Client: My target is an archaeal proteasome beta subunit: MSQQIMVPGAAGVAIKCKDGVVLGNDRRATLGYTVINKSTKKVFKITDHIGMVAYGLIGDFQIIIRILRAQANLYALDTGFRISTRSMGKLVSNYLYSRKMAPLYTNLAIAGMDGEDSSLYSLDALGSLMAEDFTAVGTGMLLSFGILEAEYKPDMNVVAGEKLVEKAIRNSITRDIMSGNGIDILTIRKDGAKEKYIAIKELGE

My starting design is an 80-residue minibinder: SSDEEEENKEKDEEVENKFFQLKFLMKKYGGEENKKIKKIYEEYKKYFEENKYKVSLKTLRKAIKFYIADFEFKLKKLQQ

Structure prediction before any mutation:
């Protein structure tokens, strides 16, 4: 019995701003070229100060999310301090690398605020960890990077950053007339995280 | 400008090498006669040809690494 090729849709984007970080992704999930879920969340708050955006098989990155949330809780209980964004990146890197013989199908970006410091890391499926000012994950990444490289400024604030992230995701999305598609934006400042949803209306609704 | 032309030549070489690698993967996993795989290959080729000059060389290399891994994953799923 032949197996259908799955192409998970996504145009995940993350940027580092002077006063926070902004992460975004679309909500489409696909099997081959067929949309199978119009509300799949792919941007995640891990803690009040750390977020993640993912591309890949939904089950694979959901396992990663559960592990990271548990590890962040254990770290806080054990030490009395919030885990740093860099340390969270290292946990993900180590987990992905431990799976190199049977790698998970996923690419990630992790971003957060540690006091006054914003940071962003990208990870590939083998656990390579790279500090970034901005990044994109998923099959639309070249289109998102085109916008990001043209318009990103290292000193921009999260207000401008949210607009840039939305623009980059819209540029990467393959338009689909079917309903339920949207953009999730997660913005993290020193004082906490805020989630925002932008609906993309279908024709005739 | 000669600096932009030199960088574009390097981008051309990177993309050309990518497609040699994708063809190698198709032979390795037996995907050359699969219509869905051939369609993905041609879509990736068109996508890179249209966008390779619109991003920095650093970003292009990152995307190439991602797309090679993604293509190999899809070929392996075909075998299951």

How does it sit?

Consultant: Every structure and every verdict on binding here is computed rather than measured. The binder uses its second and third helices and the loop between them. Its Tyr47, Phe48 and Val55 gather around Leu142 on a target helix, while its Phe66, Asp70 and Phe73 cover the area around target Tyr55 and Tyr105.

Client: The first trial changes phenylalanine 73 to isoleucine. That third-helix ring rests against target Leu57 and Tyr105.

Consultant: The mutation is predicted to be harmful. Ile73 reaches only Tyr105, and binder Lys65 loses its salt bridge to target Asp124. The shorter side chain probably cannot span the patch.

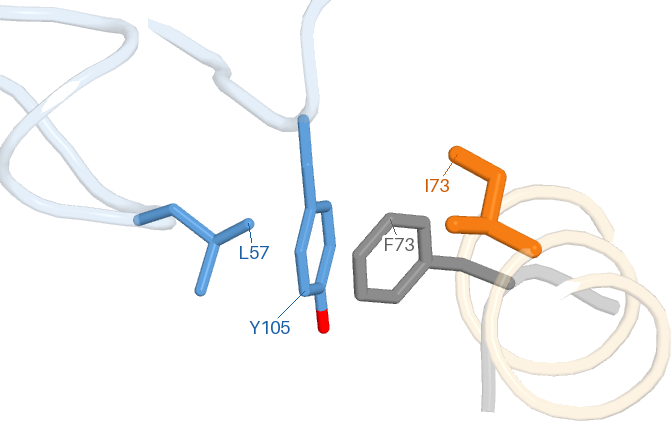
Phenylalanine 73 to isoleucine beside Leu57 and Tyr105, with the old side chain gray, the new one orange and target residues blue. In every panel, a dashed line is a polar contact in that particular model; the description keeps to bonds found in a majority of the models.

Client: What about phenylalanine 73 to glutamine, at the same patch?

Consultant: It is predicted to diminish binding. Gln73 hydrogen-bonds to target Tyr105, but binder Asp70 stops doing so, and contact with target Leu57 disappears. A polar contact seems a poor trade for the ring.

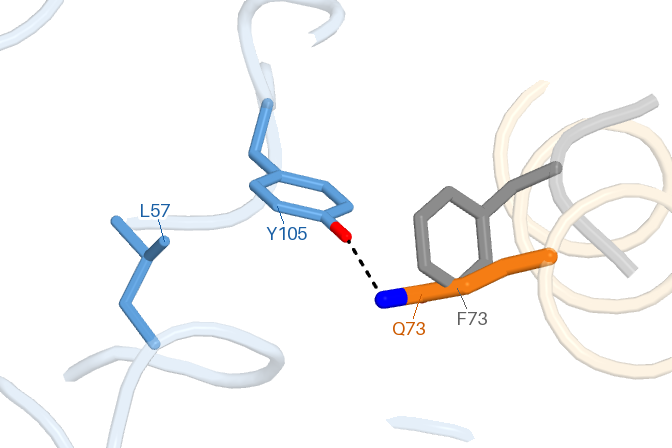
Phenylalanine 73 to glutamine, with target Leu57 and Tyr105.

Client: Next is threonine 59 to aspartate. This third-helix threonine touches target Phe145 and hydrogen-bonds to target Glu149.

Consultant: That is predicted to be harmless, with no gain, so the starting design remains the parent. Asp59 touches both residues but loses the bond and brings like charges together. A new salt bridge from binder Lys58 to target Glu132 may compensate.

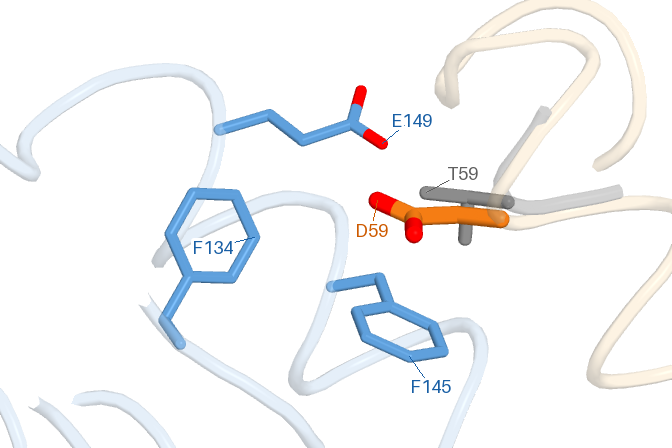
Threonine 59 to aspartate, with target Phe134, Phe145 and Glu149.

Client: And phenylalanine 48 to glutamine together with alanine 63 to isoleucine? Both original residues touch target Leu142, and the alanine also meets target Met141.

Consultant: The pair is predicted to be harmful. No reliable pose emerges, so contacts cannot explain the result, and neither mutation can be singled out.

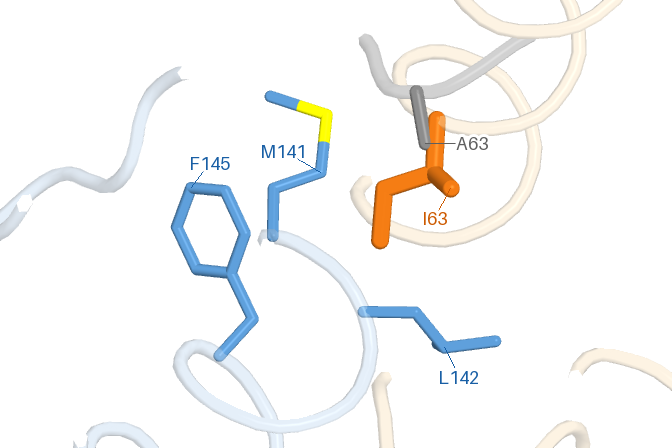
Alanine 63 to isoleucine, with target Met141, Leu142 and Phe145.

Client: In the second helix, how does lysine 36 to glutamate fare? The lysine just grazes target Ile5.

Consultant: It is predicted to boost binding greatly, and this design becomes the parent. Glu36 hydrogen-bonds to the target's Ile5 backbone and lies against its Gly32. Nearby, binder Lys39 meets target Tyr33, binder Tyr44 meets target Met178, and binder Tyr47 exchanges its backbone bonds for a bond to target Asp176. A carboxylate can accept a backbone hydrogen bond, which may help seat this helix.

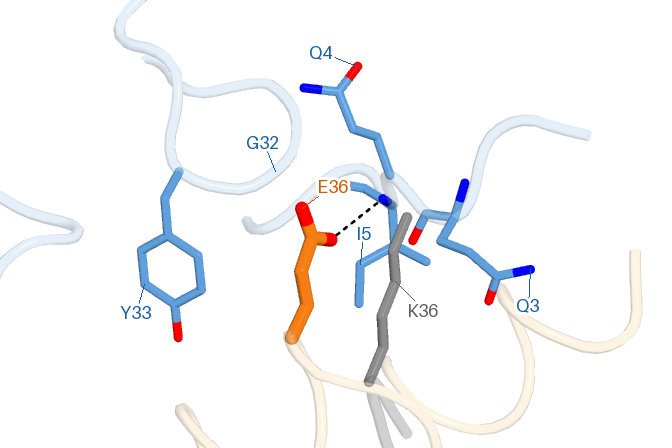
Lysine 36 to glutamate, with target Gln3, Gln4, Ile5, Gly32 and Tyr33.

Client: Then comes glutamate 36 to valine, at that contact with target Ile5 and Gly32.

Consultant: This is predicted to be very harmful. Val36 merely brushes target Gln3, and the binder's Ile40 and Tyr44 lose packing. Neither valine nor lysine has a side-chain acceptor, which supports a role for the carboxylate.

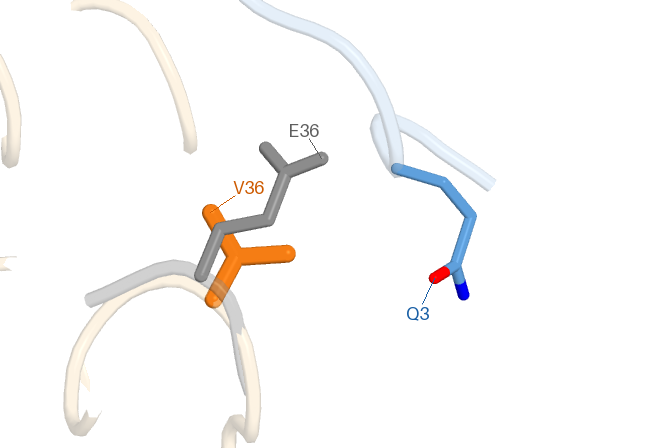
Glutamate 36 to valine near target Gln3, with the old binder overlaid on the new pose.

Client: What of lysine 35 to glutamate, next door? That lysine has no consistent target partner.

Consultant: The swap is predicted to be harmless but no better, and it is not kept. Glu35 finds no partner either, suggesting that negative charge helps only when suitably placed.

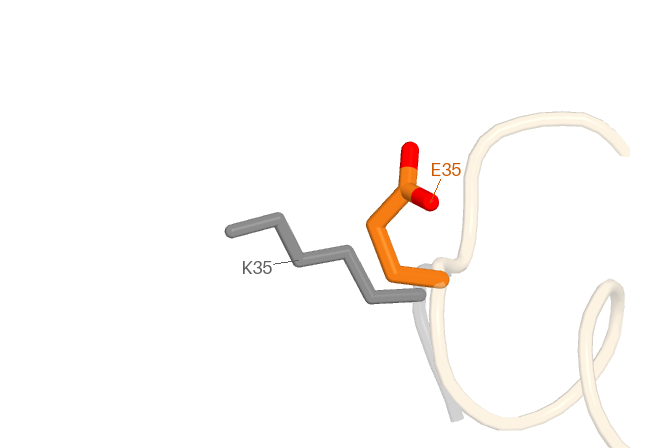
Lysine 35 to glutamate, with no target residue close enough to draw.

Client: And lysine 74 to glutamate, in the third helix? The lysine touches the target's Val7 and hydrogen-bonds to its Tyr55 and Pro8 backbone.

Consultant: Here the mutation is predicted to diminish binding sharply. Glu74 makes no lasting contact, and the second helix loses contacts it gained with Glu36. A backbone carbonyl needs a donor, so losing lysine's amine is the likely cause.

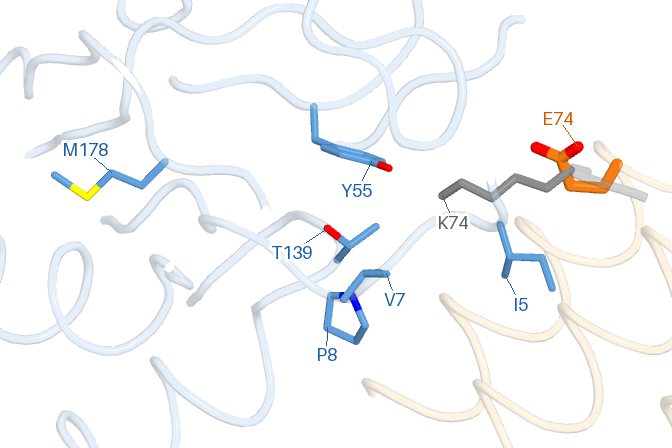
Lysine 74 to glutamate, with target residues including Val7, Pro8 and Tyr55.

Client: Next, phenylalanine 73 to valine. In this parent the ring touches target Pro8, Leu57 and Tyr105.

Consultant: Valine is predicted to be harmful. It retains only Tyr105, so like isoleucine and glutamine it appears to lack the ring's broad surface.

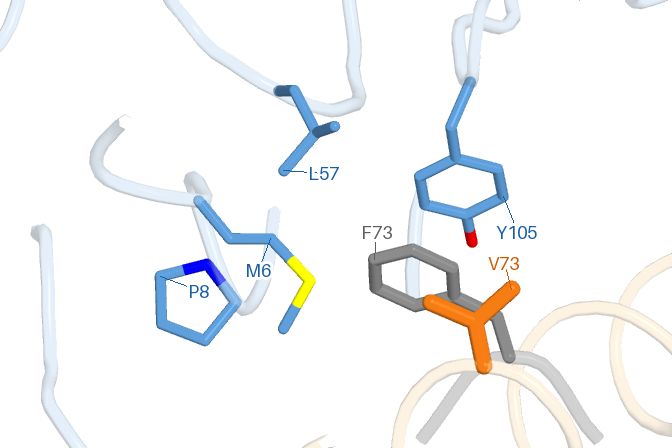
Phenylalanine 73 to valine, with target Met6, Pro8, Leu57 and Tyr105.

Client: How about alanine 63 to phenylalanine? This third-helix alanine now only skims target Met141 and Leu142.

Consultant: It is predicted to diminish binding severely. Phe63 presses against both, plus target Phe145, but the binder's Val55, Thr59 and Phe66 each lose packing. The bulk probably props its neighbours away, which would also fit the earlier pair containing Ile63.

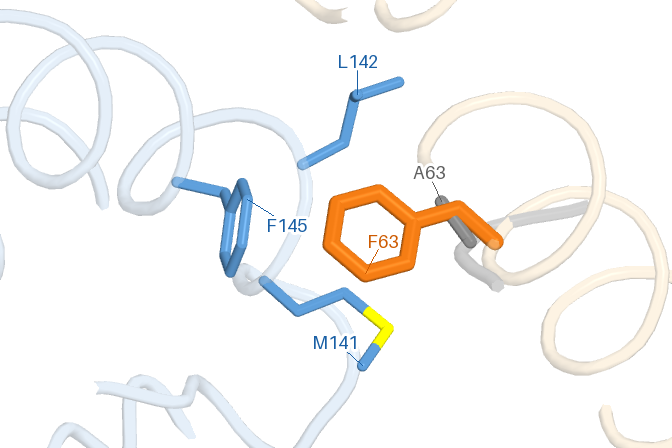
Alanine 63 to phenylalanine, with target Met141, Leu142 and Phe145.

Client: Back in the second helix, what about tyrosine 44 to isoleucine? The tyrosine leans on target Met178.

Consultant: That mutation is predicted to be strongly harmful. Ile44 has no stable contact, and binder Lys74 loses its bonds to target Pro8 and Tyr55. Aromatic rings pack well against methionine, and this one may steady the wider interface.

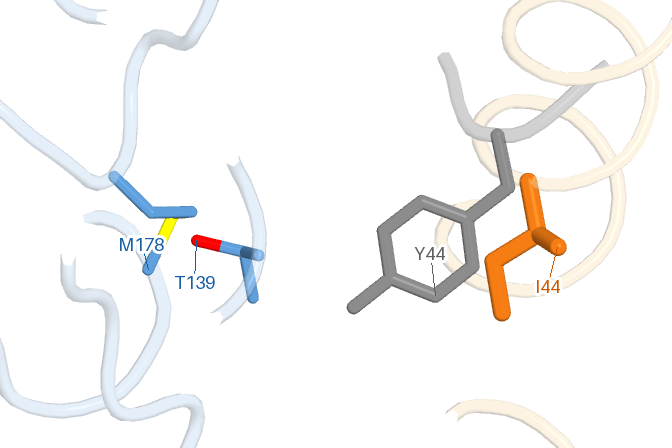
Tyrosine 44 to isoleucine, with target Thr139 and Met178.

Client: In the loop there is serine 56 to lysine. The serine's backbone hydrogen-bonds to target Glu149.

Consultant: Lysine is predicted to be harmless, leaving things about level, so the parent stays. Lys56 keeps the bond and rests against Glu149. A backbone bond presumably depends little on the side chain.

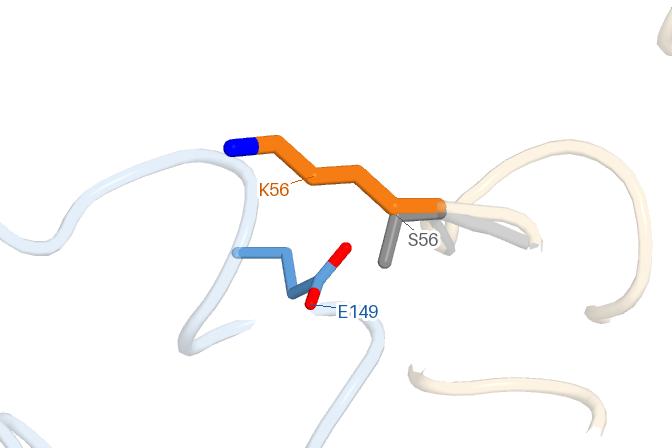
Serine 56 to lysine, with target Glu149.

Client: Now leucine 60 to phenylalanine with tyrosine 67 to leucine, both in the third helix. Leu60 has no regular contact, while Tyr67 hydrogen-bonds to the target backbone at Thr139, Met141 and Leu142.

Consultant: Together they are predicted to diminish binding greatly. Neither new residue engages the target. Losing the tyrosine's hydroxyl is a plausible cause, though the trial cannot separate that from an effect of Phe60.

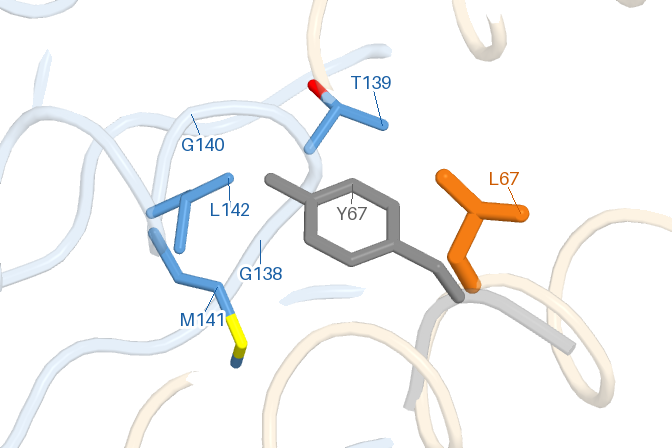
Tyrosine 67 to leucine, with target residues Gly138 through Leu142.

Client: What about isoleucine 40 to leucine with aspartate 70 to histidine? Ile40 meets target Tyr33 through packing and a backbone bond, and Asp70 hydrogen-bonds to target Tyr55 and Tyr105.

Consultant: This combination is predicted to be harmful. The pose shifts, Leu40 loses its hold, and His70 only grazes target Tyr55 and Thr139. Either loss could be responsible.

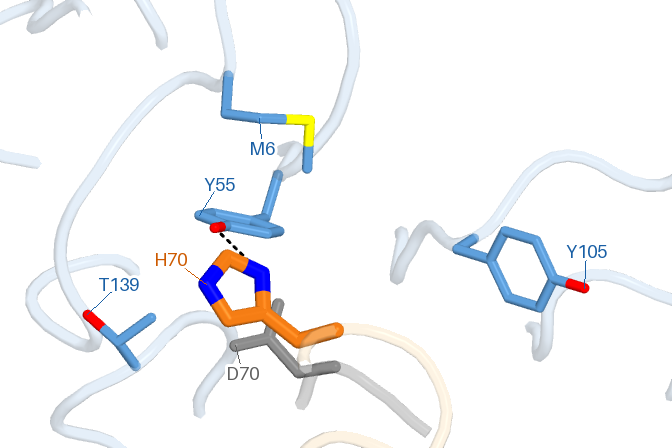
Aspartate 70 to histidine, with target Met6, Tyr55, Tyr105 and Thr139.

Client: And aspartate 70 to glutamate alone, at those same target tyrosines?

Consultant: It too is predicted to diminish binding. Glu70 bonds to target Tyr55 but not Tyr105, and the binder's Tyr44, Phe66 and Phe73 lose contacts. The charge is unchanged, so the extra length probably spoils the geometry.

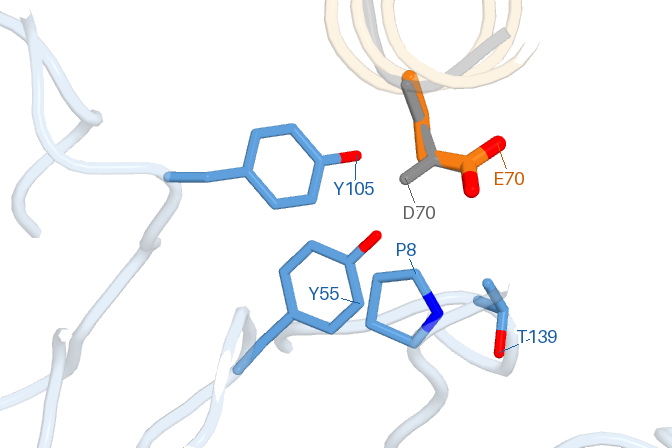
Aspartate 70 to glutamate, with target Pro8, Tyr55, Tyr105 and Thr139.

Client: How about threonine 59 to histidine with alanine 69 to tryptophan? Thr59 contacts target Phe145 and Glu149, and Ala69, further along the third helix, scarcely reaches target Tyr105.

Consultant: The pair is predicted to be helpful, and both mutations are kept. His59 preserves threonine's contacts and adds target Phe134. Trp69 spreads across target Tyr55, Tyr105, Thr106 and Ala125, and binder Lys62 gains a bond to target Ser122. The rings likely cover unused surface, but neither can take the credit alone.

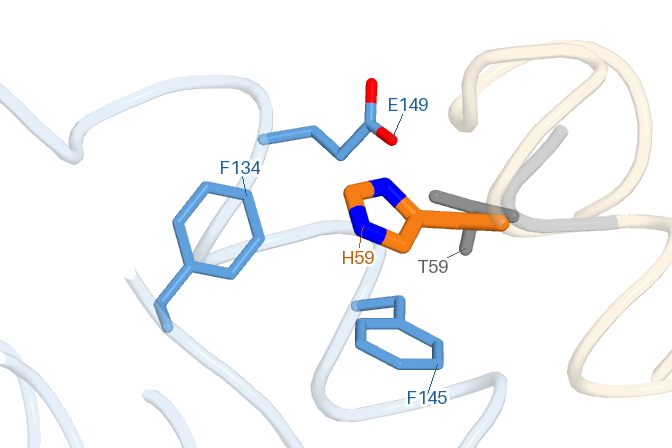
Threonine 59 to histidine, with target Phe134, Phe145 and Glu149.

Client: Which design comes out best overall?

Consultant: The one carrying Glu36, His59 and Trp69: SSDEEEENKEKDEEVENKFFQLKFLMKKYGGEENKEIKKIYEEYKKYFEENKYKVSLKHLRKAIKFYIWDFEFKLKKLQQ

It is predicted to bind far better than the start, with a confidently modelled interface. In this model, binder Glu36 lies against target Tyr33 without its earlier backbone bond, so that bond may not be its whole contribution.

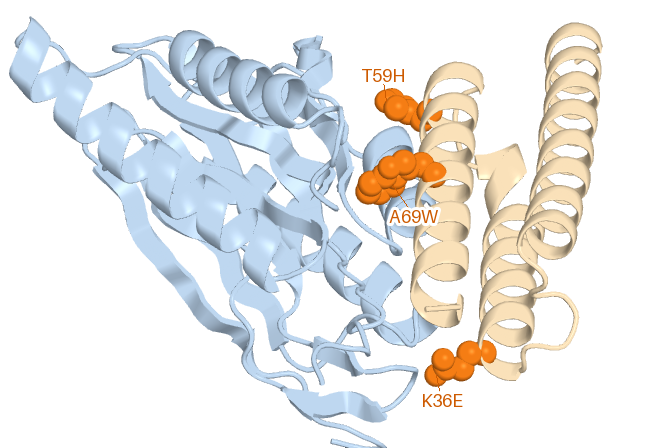
The final complex, with the target pale blue, the binder pale orange and the mutated side chains as orange spheres.

Client: So what does this target want from a binder?

Consultant: The predictions favor glutamate at binder position 36 and aromatic rings at 44 and 73, against target Met178 and Tyr105 respectively. They favor a short aspartate at 70 bridging target Tyr55 and Tyr105, and a lysine donor at 74 for the target backbone. The binder's His59 and Trp69 are favored as a pair, and its Tyr67 is probably worth keeping for its backbone bonds. Positions 35 and 56 tolerate the mutations tried. The predictions argue against bulk at 63, smaller replacements for the rings at 44 and 73, a longer acid at 70, and a negative charge at 74.